Scientist: What surface of the target does this binder cover?

Colleague: A patch of helix, strands and nearby loops on the centrosomal protein CEP78 from Paragonimus. The binder is a nanobody, numbered sequentially along its chain. All structures and binding outcomes here are computed, not measured.

Scientist: The target sequence is MIPTVKQRQNGAVDFKSFYENICALQNVPPLHSVTCHVAVGILDINADRLRITDWDPILKALKINRNLRFVAFRSFAIPSTSKDKNQNFHRRPAPAVLSNGNLLRSLSRTLRCTLRITSALSFLELQNLPLSSVDIACLCAGISKNRTIRHLSFEGSPIGDSGLLDLCQAIRHAPEIATLNLTSCKISPRGVDRLSALIRVSVHQHFFTPIKKMLFYFIVICFRSFHLLNPTILMLR

The starting nanobody is QVQLQESGGGLVQPGGSLRLSCAASGTISNVYIMGWYRQAPGKERELVASIYNKRFRAYAESVEGRFTISRDNVKNTLYLQMNSLKPEDTAMYYCRDQPYESWGQGTQVTVSS

Co-folded model of the target and the binder:
């Protein structure tokens, strides 16, 4: 069953009610962990605790939402190591988000839509998620059209050198971004060299603000230092 | 066993102020949203304020501008500063670390003349 136009219009400003309605339509129990902070505009999801069937109601409600102020999806699962052989591996199945790239693709496409329509979203964090280069490009398409984000974090997500370039291109068009956290994003010195070339080309295009120019210079300085191969939060002021 | 202990409630006149504290017996994680909730007699618990890290704070419309949520990272203690209190703010106040479903005993705030 498909929500009516009026249900979707109401859902754009009432995440909880729309989410719960979709859960009822799909016969999926709504999760308190999803709704516990939405009354104050916060959606903060521990993806490790979501089953595959939990995702679609969250994503459908998020896709059309215009007034959430804070959105985060996070994983805390420890990556598989040689120590896994000494643990009770039969007792602890891997979270679906770590093994199912379709979930992350759906999240990325959803957020692309949300970023384009939101009037309130100022904080976005995607922490420790194995986002692919296609997922990052999809997110960057949304970021480049967004006018509300002030704080953006990919902490612990391995966006890589190609992701860095896509992100920096997208941020040029995002007027409100003031904070960028790329801590532990698997960015190499070679990625920093490519960013330096991007900065030189972009000076002539009038899409730079002084704040965006400072952000790019701080990224280059942080990564070219041998002591900052995994940079932390870059604050513009 | 991690326990949350609320304190600082009491009886206050309209327009007065109180500061609530929430102390944890263990470390409060910086990666989770923490919140203050309240429950008035005969009503359901409602979220009042939330905080993530040092920089993001959000409030219910009924308390915005009057209440301030904060935390002390050294003491792992969450605070709610309540100013310009109204009779409608009378409730049992609870703090909570997101969805691990641990509720403290709460602290009573009563606003009456």
């Amino acid at each position: 069953m498909i929500p009516t136009v009026k249900q979707r219009q109401n859902g754009a400003v009432d995440f909880k009610s729309f989410y719960e309605n979709i859960c009822a339509l799909q016969n999926v129990p709504p999760l308190h962990s999803v709704t516990c902070h939405v009354a104050v505009g916060i959606l903060d999801i521990n993806a490790d605790r979501l089953r595959i069937t939990d995702w679609d109601p969250i994503l459908k409600a998020l896709k059309i939402n215009r007034n959430l102020r804070f959105v985060a999806f996070r994983s805390f699962a420890i990556p598989s190591t040689s120590k896994d052989k000494n643990q009770n591996f039969h007792r602890r199945p891997a979270p679906a988000v770590l093994s199912n790239g379709n979930l992350l693709r759906s999240l990325s496409r959803t957020l692309r839509c949300t970023l384009r329509i939101t009037s309130a979203l100022s904080f976005l964090e995607l922490q420790n998620l194995p986002l692919s280069s296609v997922d990052i490009a999809c997110l960057c398409a949304g970021i480049s059209k967004n006018r509300t984000i002030r704080h953006l974090s990919f902490e612990g997500s391995p966006i890589g050198d190609s992701g860095l370039l896509d992100l920096c291109q997208a941020i040029r068009h995002a007027p409100e971004i003031a904070t960028l956290n790329l801590t532990s994003c698997k960015i190499s010195p070679r990625g920093v060299d490519r960013l330096s070339a991007l900065i030189r080309v972009s000076v002539h295009q009038h899409f730079f603000t002084p704040i965006k120019k400072m952000l790019f210079y701080f990224i280059v300085i942080c990564f070219r230092s041998f002591h900052l191969l995994n940079p932390t939060i870059l604050m513009l002021r | 066993q991690v326990q949350l202990q609320e304190s600082g409630g009491g009886l206050v006149q309209p327009g007065g102020s109180l500061r609530l504290s929430c102390a944890a017996s263990g470390t409060i994680s910086n990666v989770y949203i923490m919140g203050w909730y309240r429950q008035a007699p005969g009503k359901e618990r409602e979220l009042v304020a939330s905080i993530y890290n040092k920089r993001f704070r959000a409030y219910a419309e009924s308390v915005e501008g009057r209440f301030t949520i904060s935390r002390d990272n050294v003491k792992n203690t969450l605070y709610l500063q309540m100013n310009s209190l109204k009779p409608e703010d009378t409730a049992m106040y609870y703090c909570r670390d997101q969805p691990y479903e641990s509720w403290g005993q709460g602290t009573q705030v009563t606003v009456s003349s």

Asn30, in the binder's CDR1, has no steady target contact. Does N30S strengthen the hold?

Colleague: No, predicted binding weakens, and the binder's placement becomes uncertain. The contacts don't explain why.

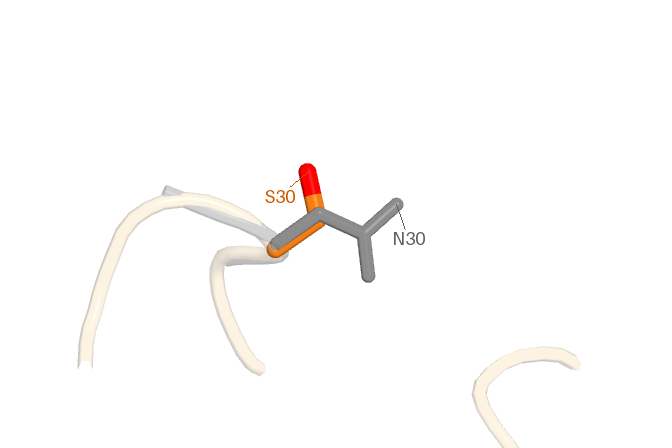
N30S, with no target residue near enough to draw; close-ups show the old side chain gray, the new one orange and target residues blue. Here and below, any dashes link polar atoms that lie close in one sampled model; a bond that most other predictions lack is treated as absent in the text.

Scientist: Phe56 in CDR2 rests against the target's Ile42, Arg69, Phe70 and Phe123. F56Y: keep or toss?

Colleague: Toss; modelled binding worsens sharply, with no reliable pose. This largely greasy site may have no room or partner for a hydroxyl.

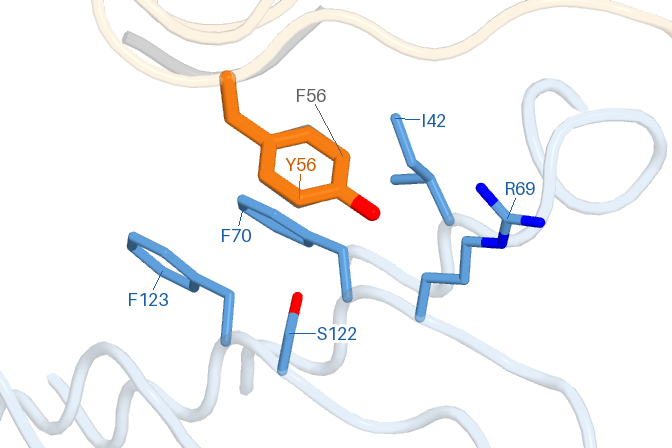
F56Y with target Ile42, Arg69, Phe70, Ser122 and Phe123.

Scientist: Ser50 in CDR2 touches and hydrogen-bonds to the target's His37. Which way does S50K push binding?

Colleague: Far downward in the prediction, and no convincing complex forms. Lysine is probably too long for a spot where serine already reaches the histidine.

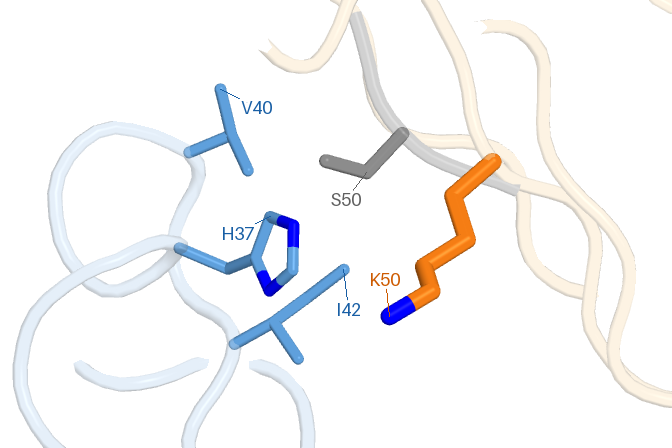
S50K with target His37, Val40 and Ile42.

Scientist: Tyr52 in CDR2 lies against the target's Phe70, Arg74 and Phe123 and hydrogen-bonds to Glu125. Does Y52F tighten the grip?

Colleague: No, computed binding is much weaker and the pose is in doubt. Only the hydroxyl is removed, which suggests its bond to Glu125 matters.

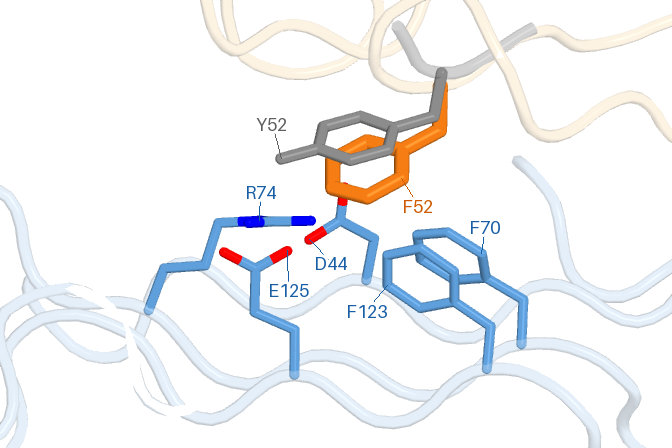
Y52F laid onto the earlier design's pose, with target Asp44, Phe70, Arg74, Phe123 and Glu125.

Scientist: Pro99 in CDR3 touches the target's Ser33. Keep or toss P99Y?

Colleague: Keep; predicted binding improves greatly, making this mutant the current lead. Tyr99 meets the target's Phe76 and hydrogen-bonds through its own backbone to Arg49, which binder Tyr100 stops touching. Binder Tyr32 also gains bonds to the target backbone at Asp44 and Asn46. The added ring and a backbone freed from proline's constraint may both help.

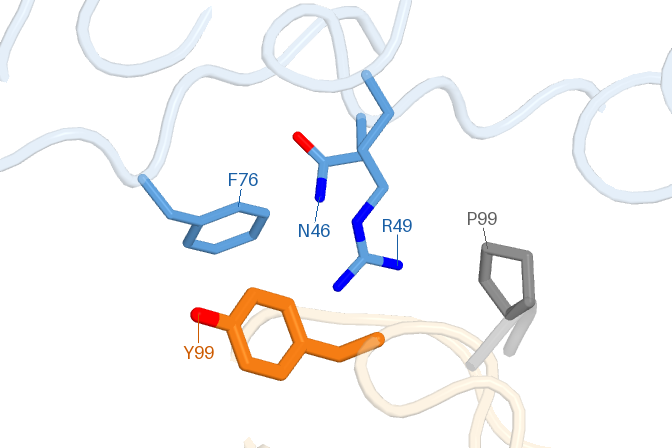
P99Y, the old binder laid onto the new pose, with target Asn46, Arg49 and Phe76.

Scientist: In that lead, CDR3's Arg96 only grazes the target's His32, Cys36 and His37. Where does R96F take binding?

Colleague: Steeply down, by the model. Phe96 does settle against His32 and Cys36, and binder Gln98 and Trp103 gain contacts, but Tyr32 loses its backbone bonds. Arginine's charge or flexibility may support the loop in a way a rigid ring cannot.

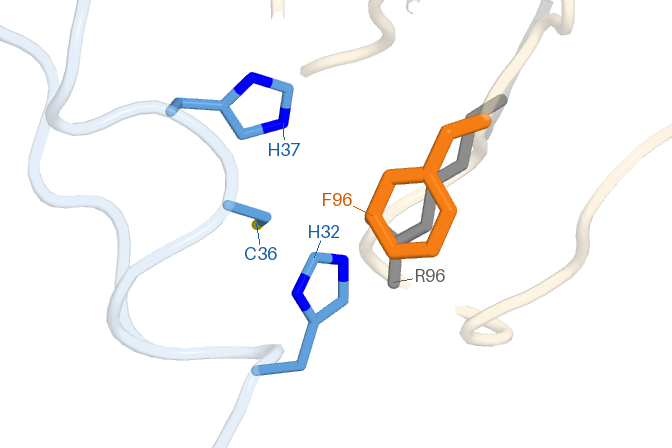
R96F with target His32, Cys36 and His37.

Scientist: Back to binder Ser50, still bonded to the target's His37. Does S50Y strengthen binding?

Colleague: No, it is expected to be far weaker, with no trustworthy placement. Tyrosine has a hydroxyl too, so, as with lysine, size is the likely trouble.

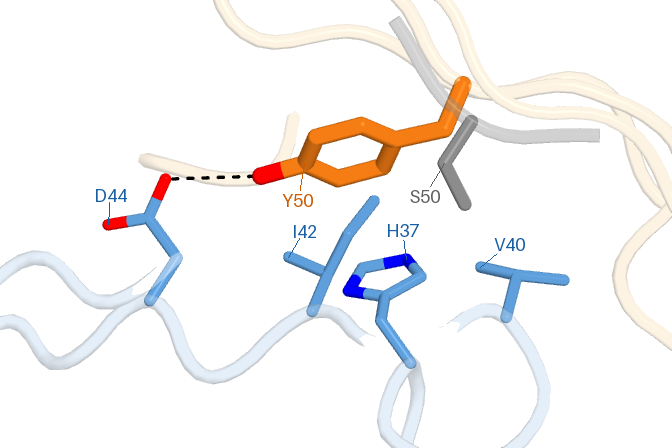
S50Y with target His37, Val40, Ile42 and Asp44.

Scientist: Glu101 in CDR3 forms a salt bridge with the target's Arg49. Is E101V one to keep or toss?

Colleague: Toss; predicted binding falls heavily and the docking becomes unreliable. Valine cannot pair with arginine, so losing the charge is a plausible cause.

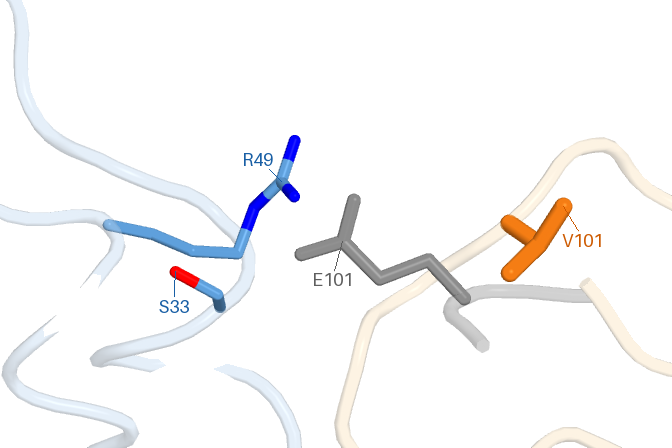
E101V with target Ser33 and Arg49.

Scientist: Ile33 in CDR1 nestles against the target's His37, Ile42 and Asp44. In which direction does I33S move things?

Colleague: Modelled binding drops a long way, leaving no clear pose. Small, polar serine presumably leaves a gap where isoleucine supplies hydrophobic packing.

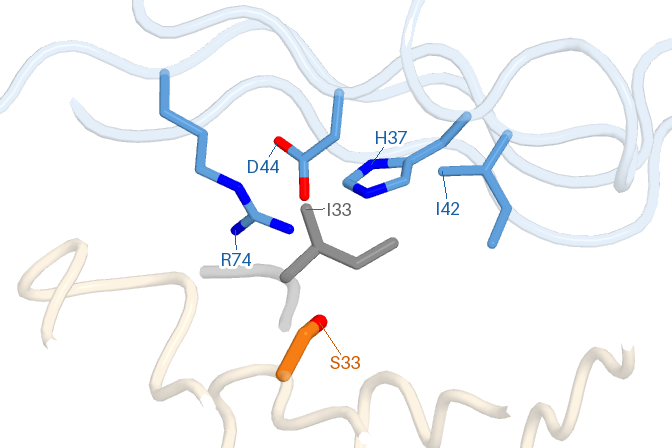
I33S with target His37, Ile42, Asp44 and Arg74.

Scientist: Besides its backbone bonds, CDR1's Tyr32 touches the target's Asp44, Ile45, Asn46, Arg74 and Phe76. Does Y32G improve the hold?

Colleague: No, predicted binding stays roughly where it is, and the lead keeps tyrosine. Gly32 merely brushes Asp44. Binder Glu101 and Trp103 gain some packing while Tyr52 and Phe56 lose some. Despite its many contacts, this ring appears dispensable.

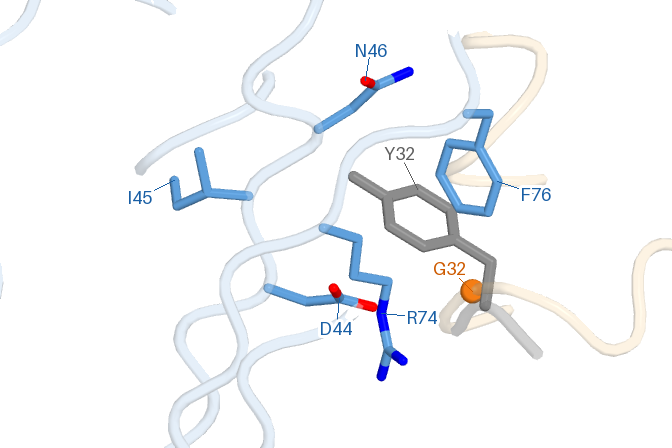
Y32G with target Asp44, Ile45, Asn46, Arg74 and Phe76.

Scientist: Binder Tyr52 now hydrogen-bonds to the target's Arg74 as well as Glu125, and still meets Phe70 and Phe123. Y52N: keep or toss?

Colleague: Toss; computed binding worsens. Asn52 retains only Phe70, and binder Tyr32 loses some contacts. Taken with Y52F, this suggests the site needs a polar group held at tyrosine's reach.

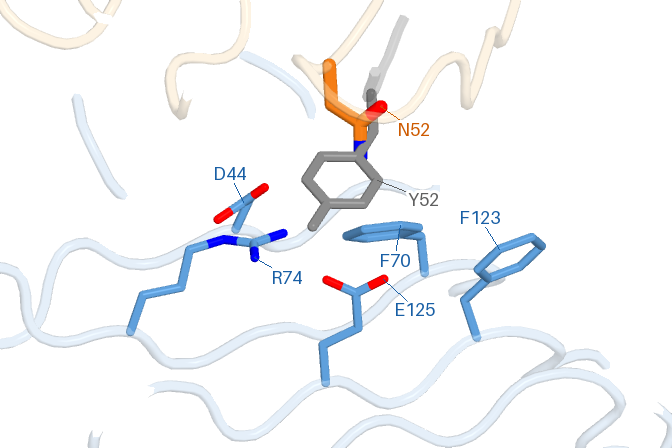
Y52N with target Asp44, Phe70, Arg74, Phe123 and Glu125.

Scientist: Arg57 in CDR2 just skims the target's Arg69. Which way does R57K send binding?

Colleague: Nowhere; the prediction stays put, and so does the lead. Lys57 makes no lasting contact, as suits a like-for-like swap at the rim. Binder Tyr32 loses its backbone bonds at no apparent cost.

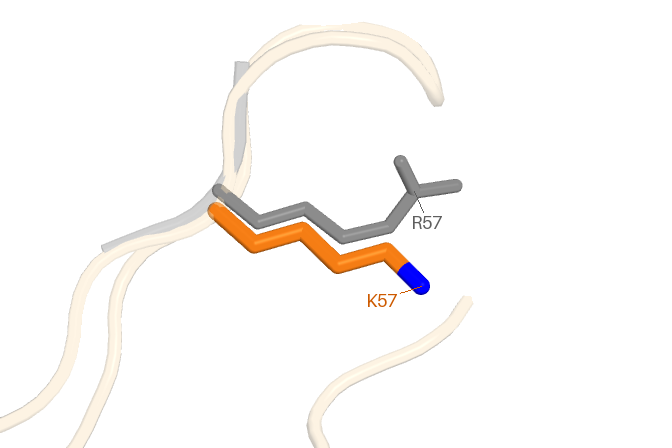
R57K, with no target residue near enough to draw.

Scientist: Gly35 in CDR1 is in faint contact with the target's His37. Does G35Q make the binder hold more firmly?

Colleague: No, predicted binding is much poorer, without a dependable pose. There may be no space for glutamine's side chain.

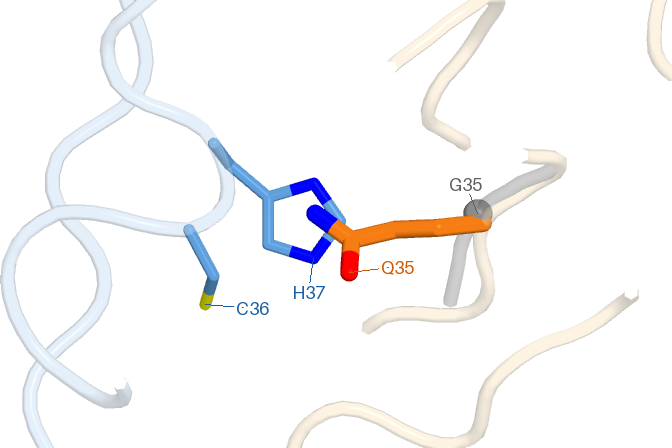
G35Q laid onto the earlier design's pose, with target Cys36 and His37.

Scientist: And G35R, at that same glycine beside the target's His37: keep or toss?

Colleague: Toss; modelled binding again worsens greatly and the placement is unsettled. Neutral and charged replacements fare alike, pointing to crowding.

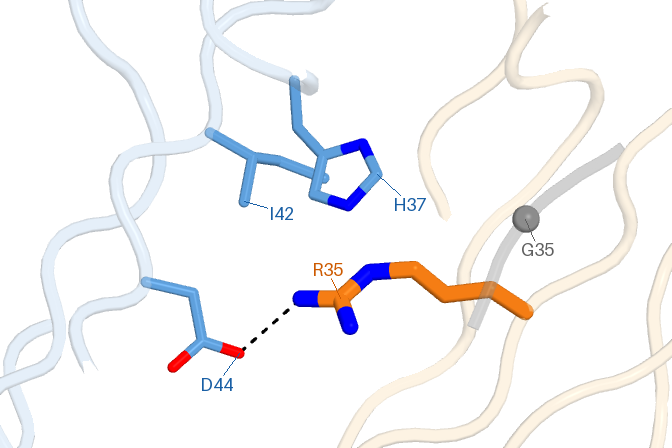
G35R with target His37, Ile42 and Asp44.

Scientist: Gln98 in CDR3 hydrogen-bonds to the target's His37 and the backbone of Ser33 and Asp44, and touches Cys36. Where does Q98R push binding?

Colleague: Sharply downward, as computed. Arg98 keeps the backbone bonds and Cys36 contact but only leans on His37, without the hydrogen bond. Binder Ser50 also loses its packing there. The longer, charged side chain likely disturbs the fit around that histidine.

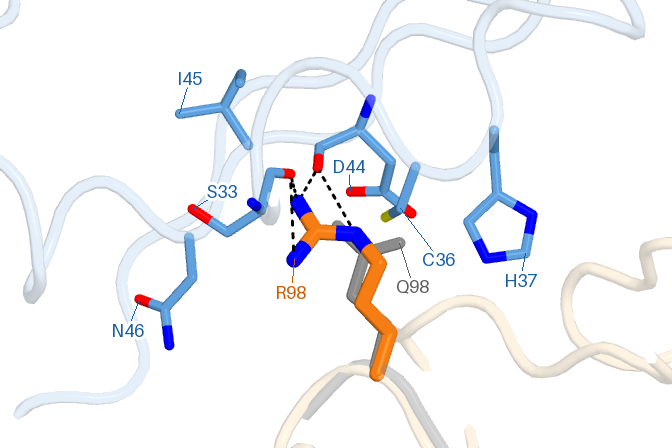
Q98R with target Ser33, Cys36, His37, Asp44, Ile45 and Asn46.

Scientist: Arg55 in CDR2 makes a salt bridge with the target's Glu125 and touches Ile233. Does R55L strengthen binding?

Colleague: Yes, predicted binding improves, and this mutant becomes the current lead. Leu55 gives up those contacts and sits against the target's Phe123, while binder Tyr32 loses its backbone bonds. Hydrophobic packing may be worth more here than the salt bridge, especially as binder Tyr52 already engages Glu125.

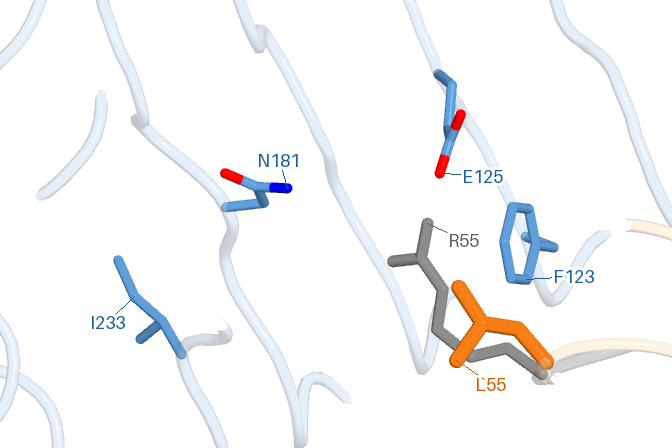
R55L with target Phe123, Glu125, Asn181 and Ile233.

Scientist: Which design comes out best overall?

Colleague: P99Y/R55L, with a confidently modelled interface and far better predicted binding than the start.

Its sequence is QVQLQESGGGLVQPGGSLRLSCAASGTISNVYIMGWYRQAPGKERELVASIYNKLFRAYAESVEGRFTISRDNVKNTLYLQMNSLKPEDTAMYYCRDQYYESWGQGTQVTVSS

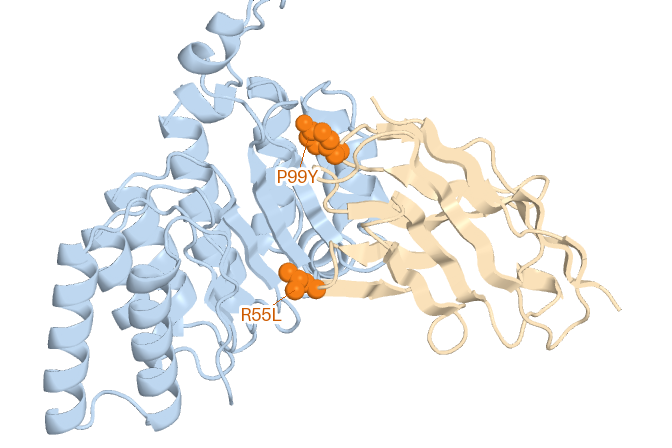
The whole final complex, target pale blue and binder pale orange, with side chains that differ from the start as orange spheres.

Scientist: So what does this target want from a binder?

Colleague: Around the target's His37, the predictions favor a close fit from the binder's Gly35, small Ser50 and hydrogen-bonding Gln98. Across the target's Ile42, Phe70 and Phe123, they favor nonpolar Ile33, Phe56 and Leu55, with Tyr52 extending its hydroxyl to Arg74 and Glu125. In CDR3, they favor Tyr99 against the target's Phe76 and acidic Glu101 opposite Arg49.

Binder positions 32 and 57 look more forgiving, while Asn30 and Arg96 seem best retained despite little contact. The predictions argue against bulk at 35 or 50, arginine at 98, polar replacements at 33 or 56, and removing either Tyr52's hydroxyl or Glu101's charge.